# Minibinder mutations against a Pseudomonadota RES domain-containing protein

The starting design is a 76-residue minibinder set against a RES domain-containing protein from Pseudomonadota. All complexes here are modeled, and every binding outcome is a prediction drawn from them.

Target: MVFRPDAATRVYRIVHSRFPPFDGSGTYQWGSRWVSPGRQVVHAADTYALAVLENLVHWQTNVLPSALVCVEATIPAEMQQEQVDDIDPRALGSLDLAATRAHGDDWYDRRRTAVLWVPSAVSPYERNVLFNQAHEDFTMIEVAAPLPAVVDRRLVREPGGGEG

Starting design: QDLYSKLSEEKKEILLKEAVKFRKELAEKNPYSEAFNKSEEEVEKIFKQSKYIDVIMDEIIEVMLANGKLKEEFLQ

In silico complex, binder last:
Amino acid sequence: MVFRPDAATRVYRIVHSRFPPFDGSGTYQWGSRWVSPGRQVVHAADTYALAVLENLVHWQTNVLPSALVCVEATIPAEMQQEQVDDIDPRALGSLDLAATRAHGDDWYDRRRTAVLWVPSAVSPYERNVLFNQAHEDFTMIEVAAPLPAVVDRRLVREPGGGEG
Amino acid sequence: QDLYSKLSEEKKEILLKEAVKFRKELAEKNPYSEAFNKSEEEVEKIFKQSKYIDVIMDEIIEVMLANGKLKEEFLQ
């Protein structure tokens, strides 16, 4: 559950270029699968490919906004982290968020770690990662300058270019 | 680019309501959406209270245009 890797870990977040690149305001307003509203949590994916998939699922139309950027964050080596490893898999596919939010809210509210790894509902063999923006270790996360989010055109429909 | 902020207040209100409906349409097909269990009123309130409303709306406008849910003429 709690661990401390001996190597740095890179993770990826895709956001609109006009949002703060590494900020939990959206989750604060809406909540997420893992935390109730009112908690400042940044979400990222273990891989860039997963970050793309999460955005495609969000929009569901094979159309992505054009001004998306990729934000790479680095979790330093030796930073204490947590992993969810005791959640019923059925909680990931349920409208009932109680089990996952109970876990995430407890992690956030108790400020045990700045970093929580969670299963991805989109890609079940991979993980997403949550960052507690209120945790004192949050400032040790290294956030790179945003780069354009490059997505292969075969994955998306061109703006205005539908089959008519 | 700035689309929503340049609209008249009348067009902003009309488009906000259409964007809320579009967000709910997306959520109807996705029980994992944070909008799935929220009413249109709750979604509208979250949009209106966001300090990033102009960015949120520009993002949604672009996707709505691409899906034929909004005509470009409305933005002019």

The binder's helix 3 lies across target His16, Arg18, Phe19, Trp59 and Pro65. Helices 1 and 2 and the loop between them gather around target Trp30, and that loop also reaches target Arg33 and Leu95. Mutations are always in the binder. Each design is compared with the reference, the best design so far, which is initially the starting one.

## 1. Glu59Gln

Glu59, in helix 3, packs against target His16, Trp59 and Pro65. Carrying Glu59Gln, the binder is predicted to bind like the reference, which stays in place. Glutamine keeps the same partners, suggesting that the negative charge adds little here.

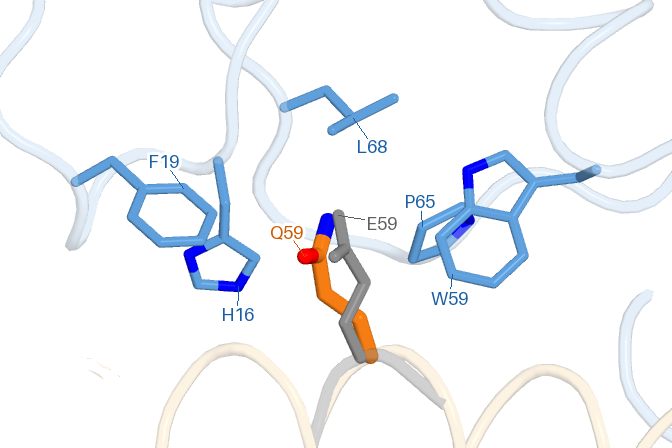
Glu59Gln beside target His16, Phe19, Trp59 and Pro65, with the old side chain gray, the new one orange and target residues blue. These views use one predicted model apiece and draw its polar contacts as dashes; some don't hold up in repeat predictions, and the text doesn't count them.

## 2. Gln1Tyr

The N-terminal Gln1 makes a backbone hydrogen bond to target Arg18. Gln1Tyr, when placed in the reference, shifts predicted binding unfavorably and is dropped. Tyrosine only grazes the arginine, so the lost hydrogen bond is a plausible cause.

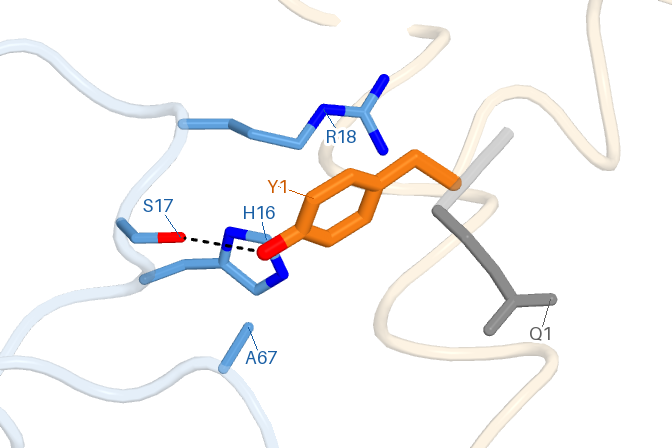
Gln1Tyr near target His16, Ser17 and Arg18.

## 3. Ala27Ser, Tyr32Glu, Glu59Met

Ala27, in helix 1, brushes target Gln60. The loop residue Tyr32 lies against target Arg33 and Gly93, hydrogen bonding to the glycine's backbone, and Glu59 sits among target His16, Trp59 and Pro65. With these mutations, affinity will probably increase, and the design becomes the reference.

Ser27 has no steady contact, Glu32 forms a salt bridge with target Arg33, and Met59 adds target Phe19 to its partners. A flexible, nonpolar methionine plausibly suits this largely aromatic patch, though its share of the gain is not isolated.

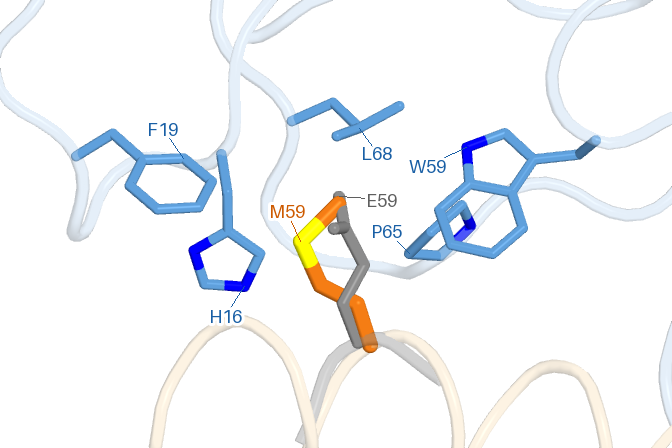
Glu59Met among target His16, Phe19, Trp59 and Pro65.

## 4. Leu26Met, Lys29Glu, Glu32Leu

Leu26, in helix 1, makes a backbone hydrogen bond to target Gln60. In the loop, Lys29 has no regular partner and Glu32 pairs with target Arg33. The predicted interaction with this variant suffers, and it is set aside.

Met26 keeps the hydrogen bond and meets target Trp59, while Glu29 skims target Gln60. Leu32 trades the salt bridge for packing on target Ala121, which may be a poor exchange.

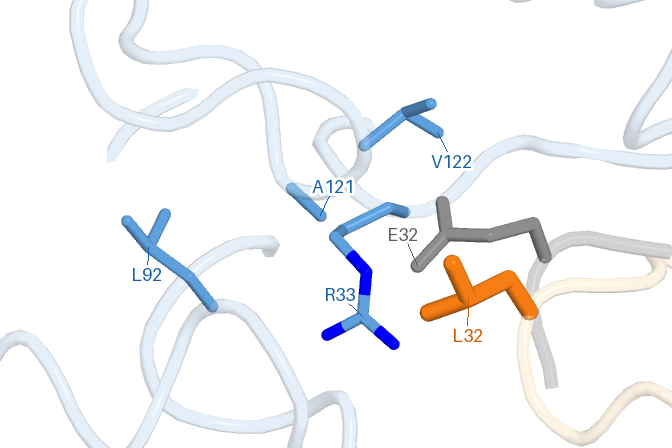
Glu32Leu near target Arg33, Leu92 and Ala121.

## 5. Lys38Ser, Phe47Val, Glu62Ser

Lys38 in the loop and Phe47 in helix 2 both lie against target Trp30, and the lysine also hydrogen bonds to its backbone. Glu62, in helix 3, hydrogen bonds to target Ser66. Swapping in these mutations is expected to leave a much weaker binder, so the reference stands.

Val47 still reaches the tryptophan, but both serines lose the hydrogen bonds of their predecessors, probably because they are too short. The binder's Glu32 salt bridge also disappears.

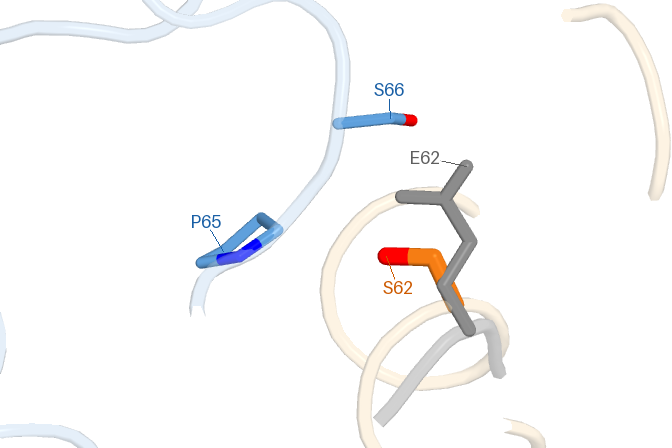
Glu62Ser beside target Pro65 and Ser66.

## 6. Leu26Met, Ala35Arg, Tyr52Gln

Leu26 bonds through its backbone to target Gln60. Of the two loop residues, Ala35 grazes target Trp30 and Tyr52 covers target Phe19 and Pro20. Carrying these mutations, the binder is predicted to bind far worse, and none is kept.

Met26 packs on target Trp59, Gln60 and Thr61 without the hydrogen bond. Arg35 settles on target Trp30 while the binder's Lys38 leaves it, and Gln52 loses target Pro20. Displacing the lysine and removing a broad aromatic face could both be costly.

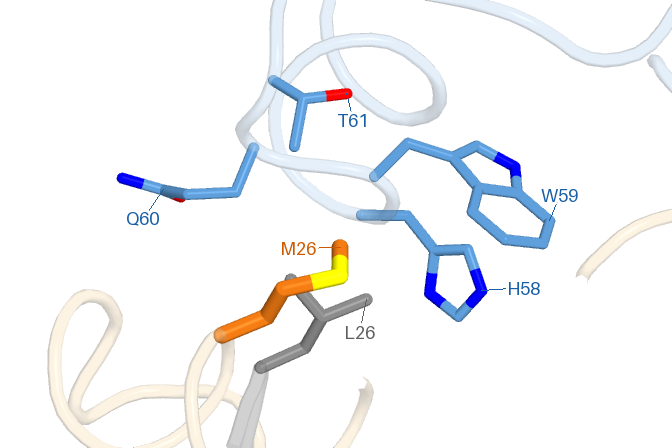
Leu26Met beside target His58, Trp59, Gln60 and Thr61.

## 7. Glu32Gln, Asn37Asp, Phe47Arg

Glu32 pairs with target Arg33, the loop residue Asn37 brushes target Leu95, and Phe47 rests on target Trp30. These mutations, when placed in the reference, shift modeled binding sharply for the worse and are discarded.

None of the new side chains holds a steady contact, and the binder's Glu34 and Phe36 lose packing too. Putting a charge into the nonpolar cluster around the tryptophan is one likely cost.

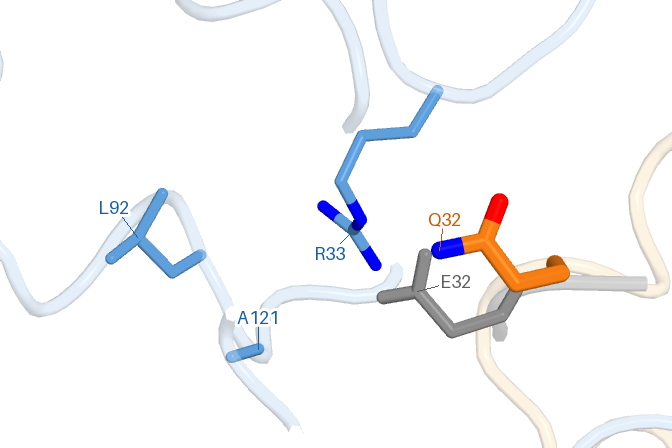
Glu32Gln near target Arg33, Leu92 and Ala121.

## 8. Glu34Pro

In the reference, the loop residue Glu34 packs against target Trp30 and His58. With Glu34Pro, affinity will probably increase, making this the new reference.

Proline has the same partners, so the contacts alone do not explain the gain. Its ring may hold the loop in a suitable shape while presenting an uncharged surface to the aromatic side chains.

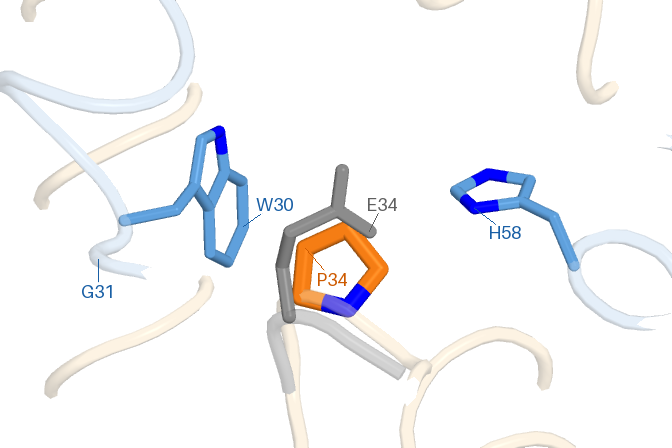
Glu34Pro beside target Trp30, Gly31 and His58.

## 9. Ser50Val

Ser50, in the loop after helix 2, makes only glancing contact with target Gln29. The predicted interaction with the Ser50Val variant suffers badly, and serine stays.

Valine does pack on the glutamine, but the binder's Asn30 and Glu32 both lose contact with target Val57. A branched side chain may strain this loop or nudge the binder out of position.

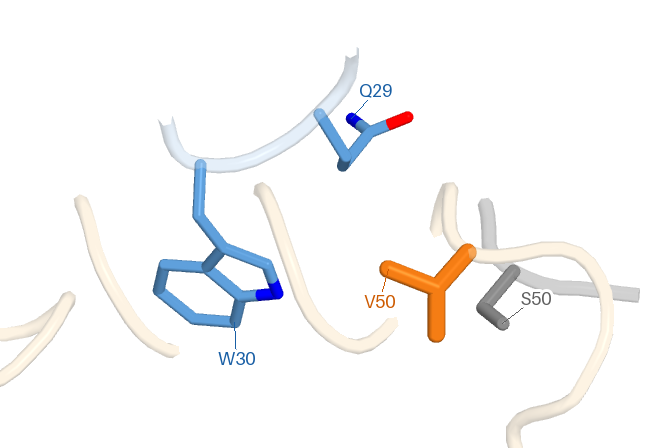
Ser50Val beside target Gln29 and Trp30.

## 10. Asp2Glu, Leu26Phe, Ile60Arg

Asp2, near the N-terminus, forms a salt bridge with target Arg18. Leu26 hydrogen bonds to target Gln60, and Ile60, in helix 3, lies on target Trp59. Swapping in these mutations is expected to leave a far weaker binder, and they are dropped.

Glu2 keeps the charge but loses the salt bridge, suggesting that length matters. Phe26 packs on target His58 and Gln60 without the hydrogen bond, and Arg60 brings a charge against the tryptophan. Any of these could contribute.

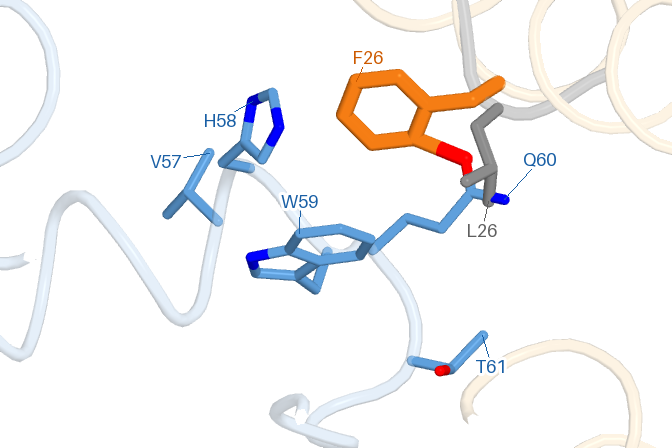
Leu26Phe near target His58, Trp59 and Gln60.

## 11. Ile60Val

Ile60 packs against target Trp59. Carrying Ile60Val, the binder is predicted to bind about as well as the reference, which is retained. Valine still reaches the ring, so a smaller nonpolar side chain seems sufficient. The backbone hydrogen bond from the binder's Leu26 is lost at no evident cost.

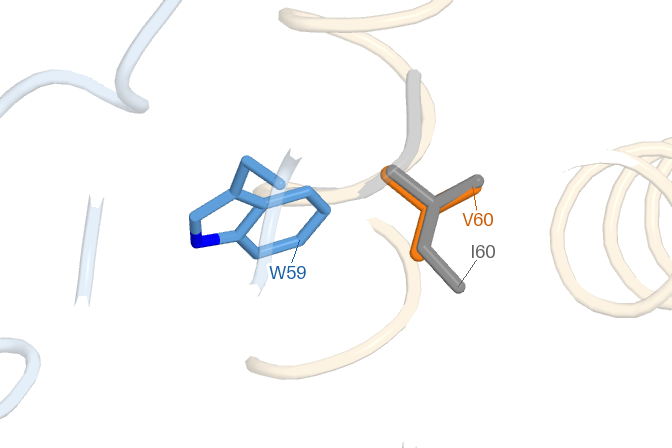
Ile60Val against target Trp59.

## 12. Arg23Lys, Pro34Glu, Val55Ile

Arg23, in helix 1, hydrogen bonds to target His58, and Pro34 touches target Trp30 and His58. Val55, in helix 3, sits among target His16, Arg18 and Phe19. These mutations, when placed in the reference, shift predicted binding unfavorably and are not kept.

Lys23 exchanges the hydrogen bond for packing on target Trp30, while the other two positions keep their partners. Undoing the proline substitution that helped in design 8 is a likely contributor.

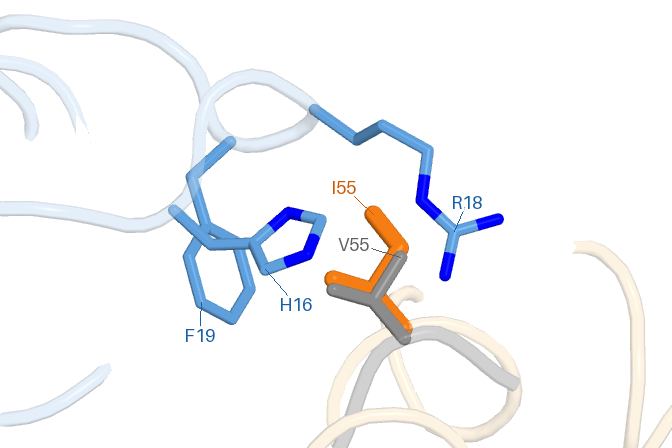
Val55Ile among target His16, Arg18 and Phe19.

## 13. Tyr52Gln, Asp58Asn, Ala66Ile

Tyr52 covers target Phe19 and Pro20. In helix 3, Asp58 forms a salt bridge with target Arg18, and Ala66 touches target Val63 and Pro159. With these mutations, affinity will probably fall steeply, so the reference holds.

The variant has no reliable modeled placement, so its contacts cannot be read. Chemically, it gives up an aromatic ring and a charge pair, and adds bulk where alanine already meets the target.

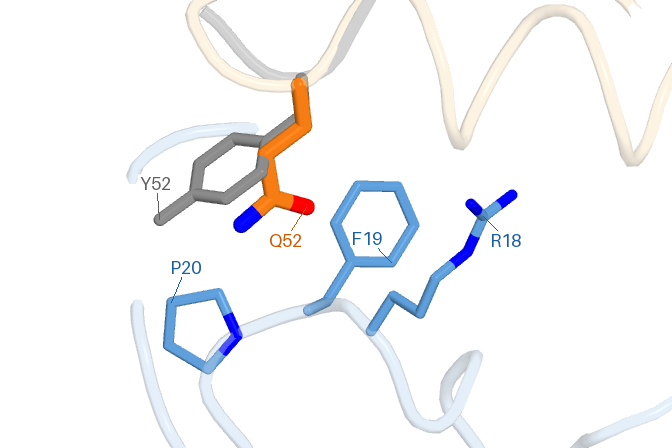
Tyr52Gln, laid onto the earlier design's pose, with target Arg18, Phe19 and Pro20.

## 14. Ala35Met, Phe36Tyr, Met59Leu

In the loop, Ala35 skims target Trp30 and Phe36 lies against target Leu95 and Leu97. Met59 contacts target His16, Phe19, Trp59 and Pro65. The predicted interaction with this variant suffers greatly, and it is set aside.

No convincing arrangement of the complex emerges, leaving the cause open. A hydroxyl may sit poorly against the leucines, or branched Leu59 may fit less readily than methionine.

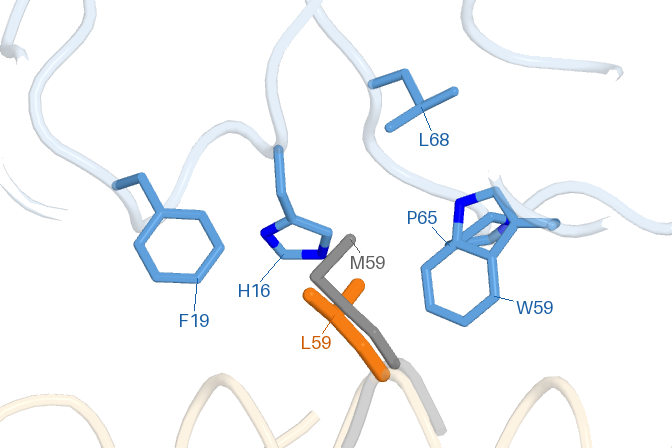
Met59Leu with target His16, Phe19, Trp59 and Pro65.

## 15. Asn30Thr, Lys38Leu, Met59Thr

The loop residue Asn30 hydrogen bonds to target Gln60 and the backbone of target Val57. Lys38 holds the backbone of target Trp30, and Met59 spans the patch from target Phe19 to Pro65. Swapping in these mutations is expected to leave a much weaker binder, and none is carried forward.

Thr30 retains only the bond to the glutamine, and Leu38 packs on the tryptophan without hydrogen bonding. Thr59 gains a hydrogen bond to target His16 but loses target Phe19. The new bond apparently cannot offset the losses.

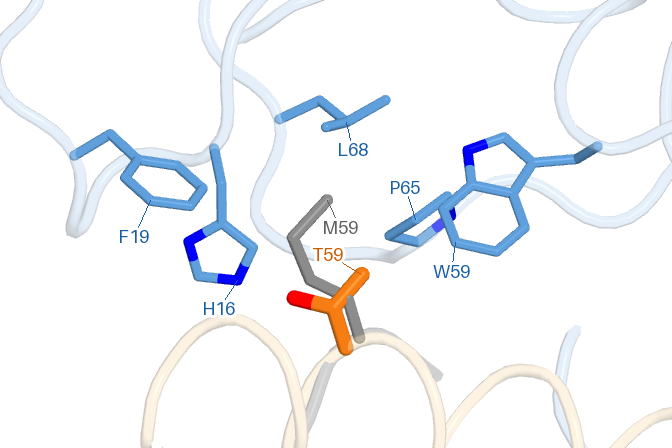
Met59Thr among target His16, Phe19, Trp59 and Pro65.

## 16. Arg23Met, Glu32Gly, Phe47Met

Arg23 hydrogen bonds to target His58, and Phe47 rests on target Trp30. Glu32 pairs with target Arg33 and touches target Val57, but also lies near the like charge of target Glu54. Carrying these mutations, the binder is predicted to bind better, and it becomes the reference.

Both methionines pack on target Trp30, plausibly molding to its ring. Gly32 gives up the salt bridge but also removes the possible repulsion. That bridge is therefore dispensable here, and its loss alone may not explain designs 4 and 7. No mutation can be credited individually.

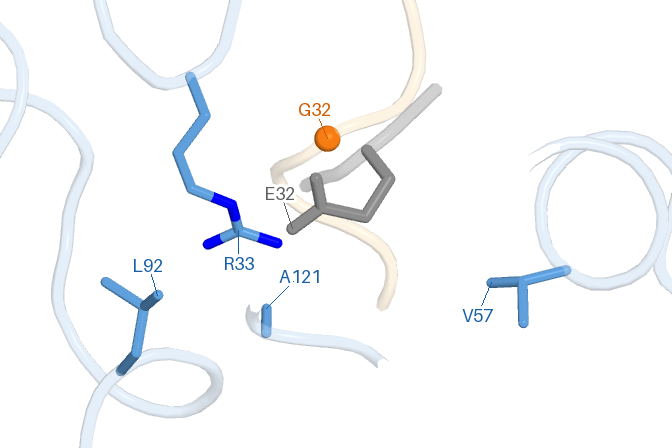
Glu32Gly near target Arg33, Val57 and Ala121.

## 17. Ile56Val

Ile56, in helix 3, packs against target Phe19. Ile56Val, when placed in the reference, leaves predicted binding about where it was and is not adopted. Valine preserves the contact, so isoleucine's extra carbon appears to add little.

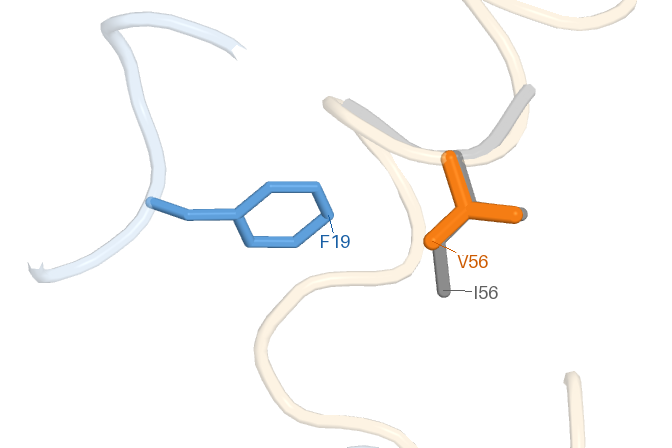
Ile56Val against target Phe19.

## 18. Phe36Arg, Met59Pro, Glu62Leu

Phe36 touches target Leu97, Met59 sits in the aromatic patch beside target Trp59, and Glu62 hydrogen bonds to target Ser66. With these mutations, affinity will probably drop sharply, and the reference is unchanged.

Modeling finds no dependable position for this binder. Proline could distort helix 3, Leu62 has no side-chain group for hydrogen bonding, and Arg36 puts a charge at a nonpolar contact.

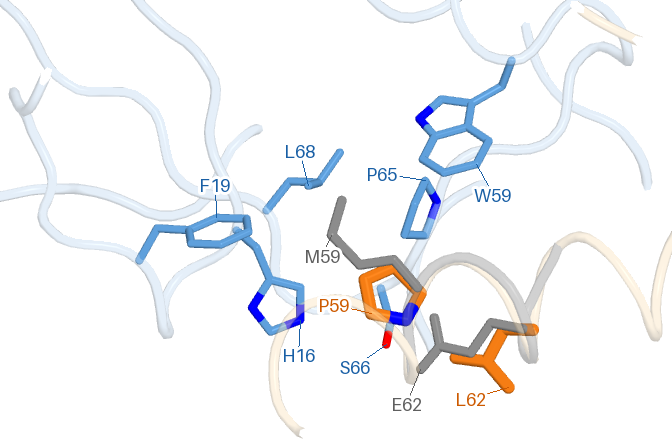
Met59Pro and Glu62Leu, laid onto the earlier design's pose, with target His16, Phe19, Trp59, Pro65 and Ser66.

## 19. Val43Ile

Val43, in helix 2, lies against target Trp30. The predicted interaction with the Val43Ile variant is essentially unaffected, so valine stays. Isoleucine keeps the contact while the binder's Met23 loses its own, suggesting that extra bulk merely redistributes packing around the ring.

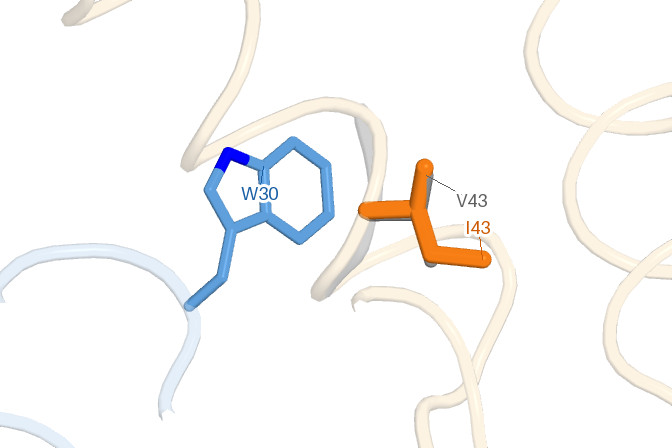
Val43Ile against target Trp30.

## The final design

Design 16 is the best overall, with a confidently modeled interface and predicted binding far better than the start. It carries Arg23Met, Ala27Ser, Tyr32Gly, Glu34Pro, Phe47Met and Glu59Met.

Final sequence: QDLYSKLSEEKKEILLKEAVKFMKELSEKNPGSPAFNKSEEEVEKIMKQSKYIDVIMDMIIEVMLANGKLKEEFLQ

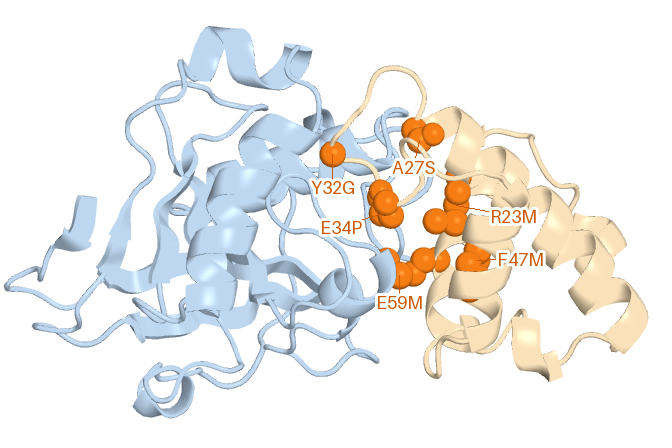
The whole final complex, with the target pale blue, the binder pale orange and side chains that differ from the start as orange spheres.

## What this target wants from a binder

The predictions favor nonpolar cover for two areas. Target Trp30 is surrounded by the binder's Met23, Pro34, Val43, Ile46 and Met47, with Lys38 hydrogen bonding to its backbone. Proline at 34 is the only improvement shown by a single mutation. The surface around target Phe19, Trp59 and Pro65 takes the binder's Tyr52, Val55, Ile56, Met59, Ile60 and Val63. Small aliphatic exchanges are tolerated at 43, 56 and 60.

The favored designs also keep their polar anchors: Asp2 and Asp58 to target Arg18, Glu62 to target Ser66, and Asn67 to target Thr61 and Arg157. Binder position 32 can do without a charge.

The predictions disfavor tyrosine at binder position 1 and valine at 50. With less certainty, since these mutations come in groups, they also argue against arginine at the nonpolar positions 36, 47 and 60, removing Lys38, Tyr52 or Glu62, and placing proline within helix 3.